Ranking minibinder variants against SufU

The target was the zinc-dependent sulfurtransferase SufU.

Target sequence: MSDIRELYQQVIFDHYRSPHNRHDVDHASHAAEGYNPLCGDRVKLALRVEDGIVTEVGFDGEGCAIATASASLMTDLIKGKTLEQAEALIQRFHGMVTSEDEPAQRDTEGLGKTTILAGVREFPARVKCATLAWRTLEAALQGAEHEE

Starting minibinder sequence: SGMEELKRAILRALRELRAMESVEEEDLRELFRLFDAFREVMVAKGVPRHEAEGQVSMMKSRLRGALGKPEPMKGVLDSIYDDIELYFNLLKRQ

Here is the predicted structure of the unmutated complex.
């Protein structure tokens, strides 16, 4: 059994088969689209932010199991968070999947169920699948800033 | 079993496409027929038809979108290969 199959735990499968938050967002304040040219994954992300809090989030797109599950898990995680919290979670997730540190030393606080994707760091081609939704979120948050 | 034979046929077709210098639309025909058979296996194992149709449609769309782009095509084929292995393994456990 290959190590990549261990990443496909039941939680990843459930979020791949029936993704959460896969819908349009009315009156979105932030939006972006991301592509992974290595495997052709595409994610569109939309947020409604009110008083600095993510009150609604939705995504759509086409992707592999890892990319789809990552988007589903991420959108569950950031709903209800402040922009500052969402930015921190982006950095923690990136660190989790790219860090060379020992597992006990990685800062994964607040990542919740997304931590099941930690093993992707051992498969560089799949890291881009796992991070696509998070890079798209980062772009969406930056796109709402004016001339900064 | 029929399910194992279908899995092997799909994985073989993916490997053959992976080895081509360039993949054209006509090269996808056999794989797409196998995906349609895969949809029916998913439904027979209790996956709602609209979910099974959505999964197959997504795989086809990703492959069509990579036509004429050799490096993206290789990535799509590799990721679909992994997804197929995952799906069959989980279907066997149901």
């Amino acid at each position: 059994m290959s190590d990549i199959r261990e990443l496909y735990q039941q939680v990843i499968f459930d979020h791949y088969r029936s993704p959460h938050n896969r819908h349009d967002v009315d009156h979105a304040s932030h939006a972006a689209e991301g592509y992974n040219p290595l495997c052709g994954d595409r994610v569109k992300l939309a947020l409604r932010v009110e008083d600095g809090i993510v009150t609604e989030v939705g995504f759509d797109g086409e992707g592999c199991a890892i990319a789809t599950a990552s988007a589903s898990l991420m959108t569950d995680l950031i709903k209800g968070k402040t922009l500052e919290q969402a930015e921190a979670l982006i950095q923690r997730f990136h660190g989790m999947v790219t860090s060379e540190d020992e597992p006990a030393q990685r800062d994964t606080e607040g990542l919740g169920k997304t931590t099941i994707l930690a093993g992707v760091r051992e498969f560089p081609a799949r890291v881009k699948c796992a991070t696509l939704a998070w890079r798209t979120l980062e772009a969406a948050l930056q796109g709402a800033e004016h001339e900064e | 079993s029929g399910m194992e034979e279908l899995k092997r046929a799909i994985l073989r077709a993916l490997r053959e496409l992976r080895a081509m210098e360039s993949v054209e639309e006509e090269d996808l025909r056999e794989l797409f027929r196998l995906f349609d058979a895969f949809r029916e296996v998913m439904v027979a194992k209790g996956v709602p038809r609209h979910e099974a149709e959505g999964q197959v449609s997504m795989m086809k769309s990703r492959l069509r979108g990579a036509l004429g782009k050799p490096e993206p095509m290789k990535g799509v084929l590799d990721s679909i290969y992994d997804d197929i292995e995952l799906y069959f393994n989980l279907l066997k456990r149901q």

All structures and binding outcomes described here were predicted by a model, not measured.

The first variant put leucine in place of Pro72, a residue in binder helix 4 that only grazed the target's Pro37 and Leu38. Its predicted affinity was higher than the starting design's. Leu72 rested against target Cys39, which binder Val76 no longer touched, so the longer side chain may have covered this loop better. This variant became the incumbent, the design on which further mutations were made.

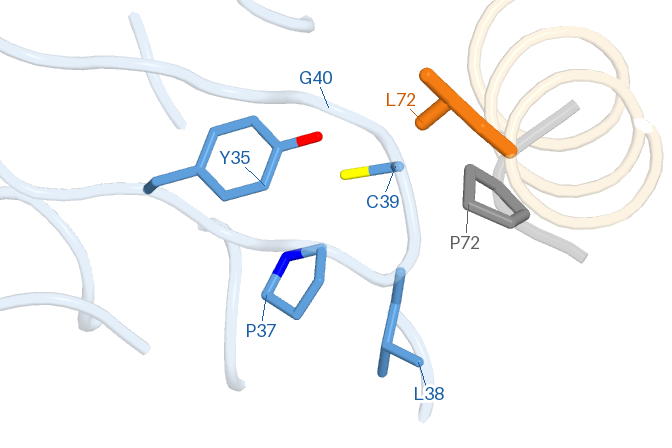
Leucine (orange) in place of Pro72 (gray), with target Pro37, Leu38 and Cys39 in blue. In every panel, a dashed line is a polar contact in that particular model; a bond that most other predictions lack is treated as absent in the text.

Next came glutamine in place of Ser79, which sat in helix 4 and lightly touched target Cys39, Cys64 and Arg126. Following this mutation, the binder was predicted to bind far less tightly, and serine stayed. No reliable binding arrangement emerged; possibly the site had room only for a small side chain.

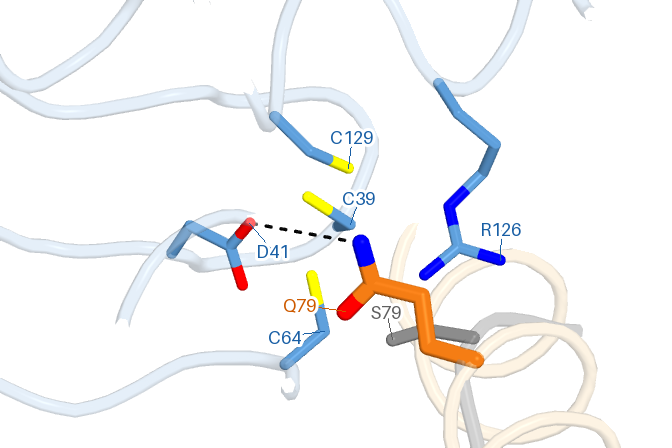
Glutamine in place of Ser79, near target Cys39, Cys64 and Arg126.

Tryptophan in place of Leu72 changed the residue lying against target Cys39. Modelled binding was worse than the incumbent's, so leucine was kept. The indole ring met target Tyr35 and Pro37 instead, suggesting that a medium aliphatic group on Cys39 suited this loop better than a bulky aromatic one beside it.

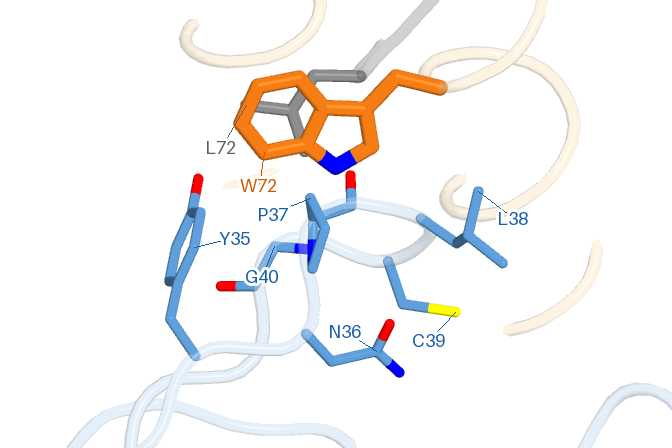
Tryptophan in place of Leu72, beside target Tyr35, Pro37 and Cys39.

In helix 3, arginine was tried in place of Met58, which leaned on target Glu62. Predicted affinity was far lower, and the mutation was dropped. The model could not place this binder with confidence. Although arginine can pair with glutamate, target Arg22 also lay nearby, and a large cation may have been hard to accommodate.

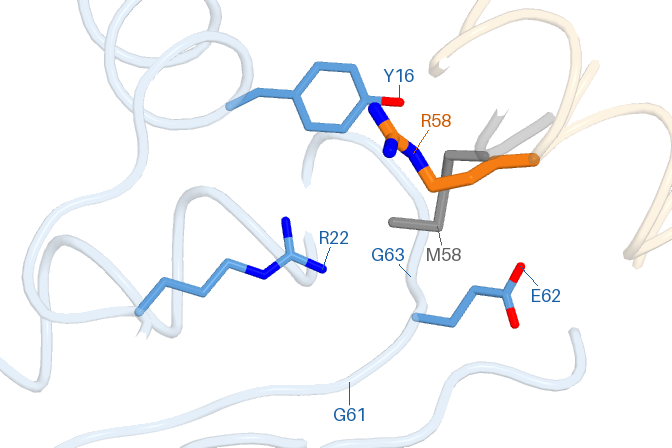
Arginine in place of Met58, with target Tyr16, Arg22 and Glu62.

Another variant carried phenylalanine in place of Gly75, a helix 4 residue in faint contact with target Leu38 and Cys39. This binder was expected to hold the target much less tightly, and glycine remained. Its position on the target was uncertain. Glycine lets a helix approach a surface closely, and a ring probably crowded the target's loop.

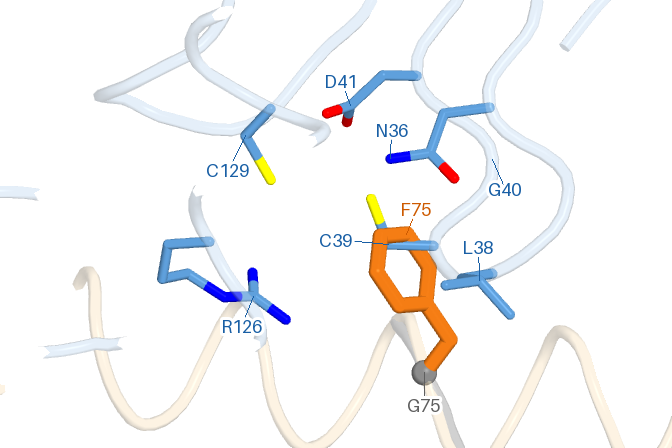
Phenylalanine in place of Gly75, overlaid on the incumbent's pose near target Leu38 and Cys39.

Near the end of helix 4, leucine went in place of Arg93, which lay along target Glu6 and formed a salt bridge with it. Computed binding was worse, and the incumbent stood. Leu93 found no consistent partner, and binder Asp83 lost its packing against target Ala65. Removing the charge pair was the likeliest cost.

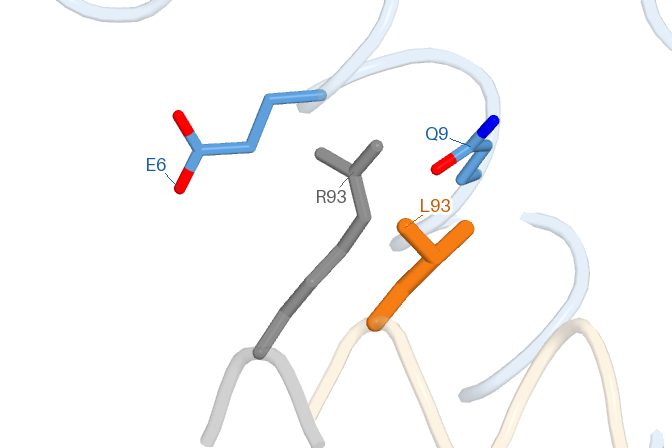
Leucine in place of Arg93, with target Glu6 and Gln9.

Aspartate in place of Arg62 altered a helix 3 residue that formed a salt bridge with target Asp41 and touched target Gly63. Predicted affinity was far lower, so arginine was retained. There was no dependable model of the complex, but reversing the charge plausibly turned attraction to Asp41 into repulsion.

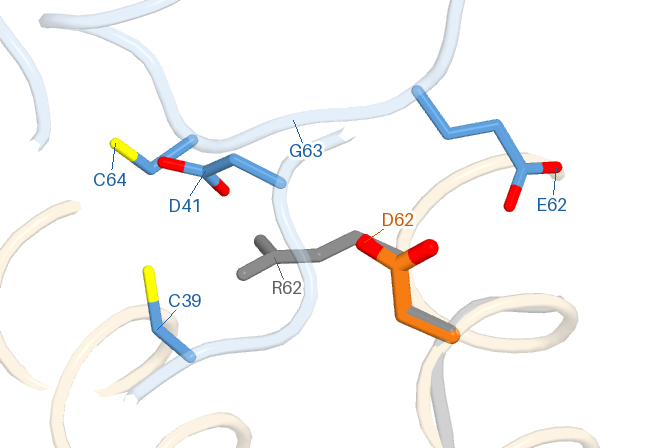
Aspartate in place of Arg62, overlaid on the incumbent's pose near target Asp41, Glu62 and Gly63.

Also in helix 3, valine was put in place of Gln55, which only brushed target Tyr16 and Arg17. Following this mutation, the binder was predicted to bind far more tightly, and it became the incumbent. Val55 nestled against both residues. Elsewhere, binder Val47 reached target Phe13 and binder Leu86 reached target Ile12, while binder Asp83 left target Cys64. A compact nonpolar group probably matched the tyrosine ring and the arginine's hydrocarbon stem better than a flexible amide had.

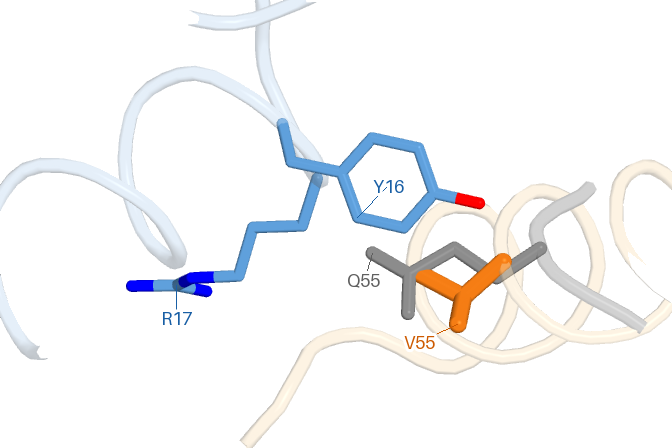
Valine in place of Gln55, beside target Tyr16 and Arg17.

Valine in place of Leu90 shortened a helix 4 side chain that contacted target Gln9, Gln10 and Phe13. Modelled binding was better than the incumbent's, and Val90 was carried forward with Leu72 and Val55. It kept the same partners, while binder Leu86 and Leu91 gained contact with target Phe13, and binder Asn89 with target Gln9. The smaller residue may have let the helices settle closer together.

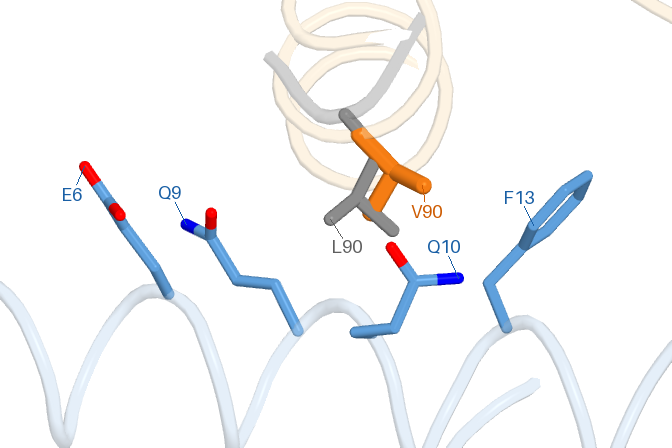
Valine in place of Leu90, with target Gln9, Gln10 and Phe13.

The next variant had glutamine in place of Met58, which by then touched target Tyr16 as well as Glu62. Predicted affinity was similar, and methionine stayed. Gln58 touched only Tyr16, and binder Asn89 lost contact with target Gln9. A neutral side chain of similar length seemed an adequate substitute.

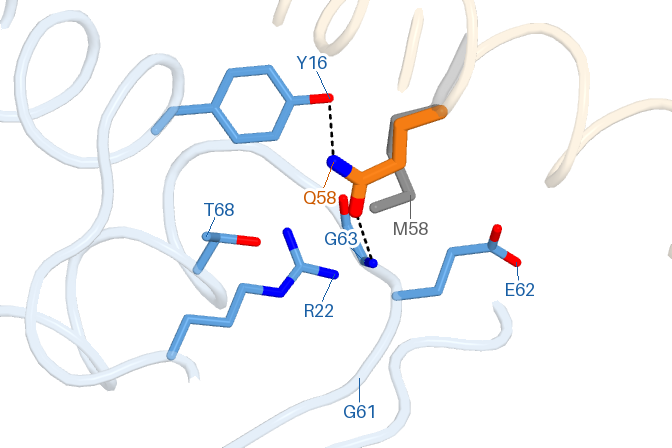
Glutamine in place of Met58, near target Tyr16 and Glu62.

Arginine in place of Glu51 reversed the charge of a helix 3 residue that lay against target Arg17 in a salt bridge. The binder was expected to bind less tightly, so glutamate was kept. Arg51 touched and hydrogen-bonded to target Ser18, while binder Asn89 parted from target Gln9. The new bond apparently did not repay the lost charge pair.

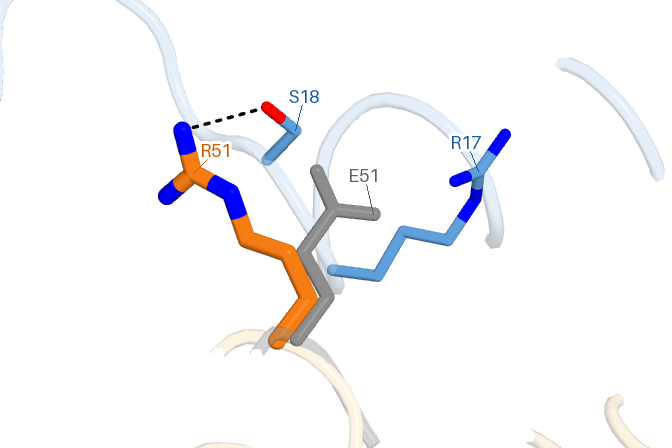
Arginine in place of Glu51, with target Arg17 and Ser18.

Asparagine was then tried in place of Met58, still the neighbour of target Tyr16 and Glu62. Computed binding was on par with that of the incumbent, which was retained. Asn58 sat against Tyr16 and hydrogen-bonded to it, but binder Arg62 lost its salt bridge to target Asp41 and its hydrogen bond to the backbone of target Cys39. The gain and losses may have offset each other.

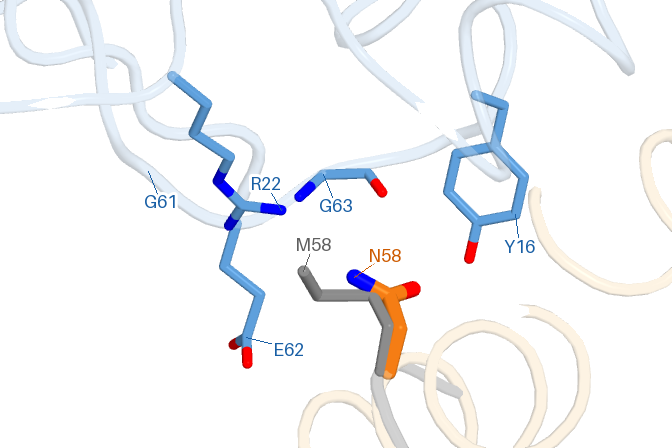
Asparagine in place of Met58, near target Tyr16 and Glu62.

Phenylalanine in place of Tyr87 removed the hydroxyl from a helix 4 ring that contacted target Phe13, Tyr16 and Ala65. Predicted affinity was similar, and tyrosine remained. Phe87 kept all these partners, which suggested that the ring mattered more than the hydroxyl.

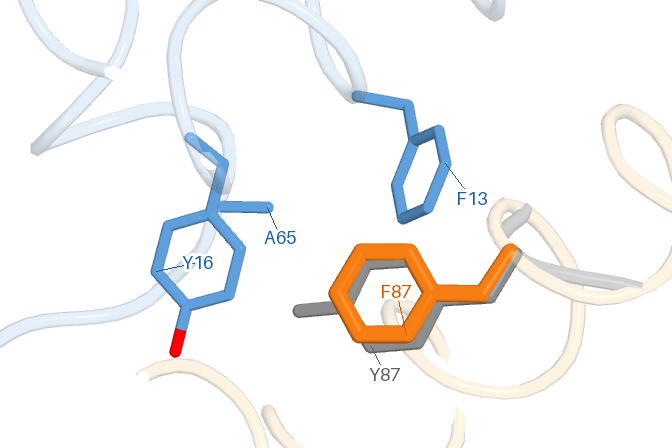
Phenylalanine in place of Tyr87, among target Phe13, Tyr16 and Ala65.

Valine went in place of Asp83, a helix 4 residue that touched target Ala65 and hydrogen-bonded to its backbone. Following this mutation, the binder was predicted to bind far less tightly, and the incumbent stood. The variant docked differently, with Val83 against target Pro124 and Ala125. Valine's side chain cannot accept a hydrogen bond, so an anchor for the original arrangement was probably lost.

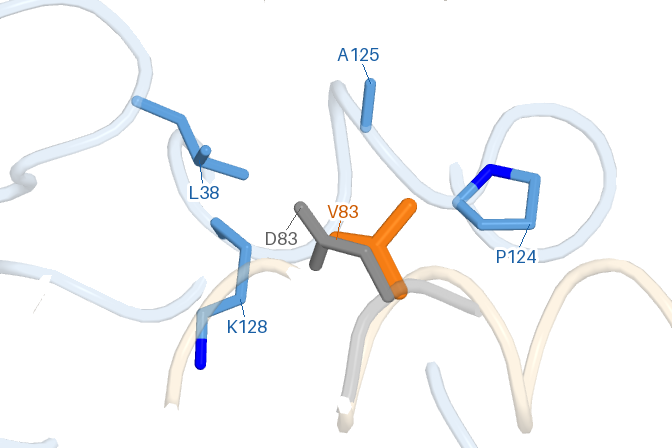
Valine in place of Asp83, with the incumbent laid onto the variant's pose near target Pro124 and Ala125.

Arginine in place of Ser61 changed a helix 3 residue that hydrogen-bonded to target Glu62. Modelled binding was on par with the incumbent's, and serine stayed. Arg61 lay against that glutamate and formed a salt bridge, but also came close to target Arg22. Binder Arg62 lost contact with target Glu62, as did binder Asn89 with target Gln9. Repulsion and lost packing may have cancelled the new attraction.

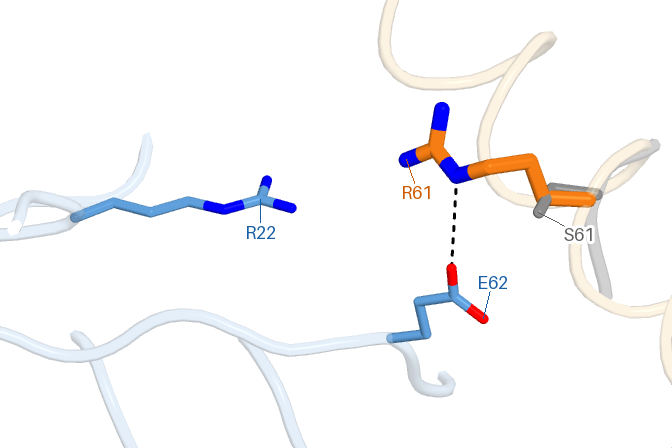
Arginine in place of Ser61, with target Arg22 and Glu62.

The best design overall carried valine in place of Gln55, leucine in place of Pro72 and valine in place of Leu90. It was predicted to bind far better than the starting design, with a confidently modelled interface.

Final sequence: SGMEELKRAILRALRELRAMESVEEEDLRELFRLFDAFREVMVAKGVPRHEAEGVVSMMKSRLRGALGKPELMKGVLDSIYDDIELYFNVLKRQ

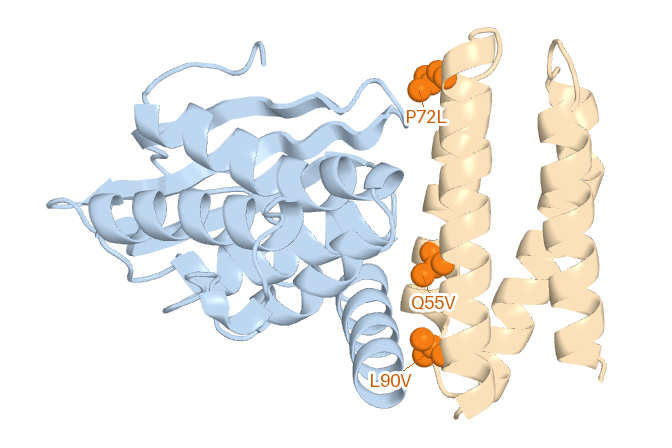
The final complex, with the target pale blue, the binder pale orange and the side chains that differ from the start as orange spheres.

Against SufU, the predictions favored an interface carried mainly by binder helices 3 and 4. The target helix bearing Phe13, Tyr16 and Arg17 was best matched by compact nonpolar residues at binder positions 55 and 90, alongside Leu86, Leu91 and either tyrosine or phenylalanine at 87. At the target's Cys39 loop, the predictions preferred leucine to proline or tryptophan at binder position 72, and small residues at 75 and 79. Binder position 58 accepted neutral methionine, glutamine or asparagine, and 61 accepted serine or arginine.

The favored polar contacts joined binder Glu51 to target Arg17, binder Arg62 to target Asp41, binder Arg93 to target Glu6, and binder Asp83 to the backbone of target Ala65. The binder changes to avoid, by these predictions, were charge reversal at 51 or 62, arginine at 58, added bulk at 75 or 79, and nonpolar replacements at 83 or 93.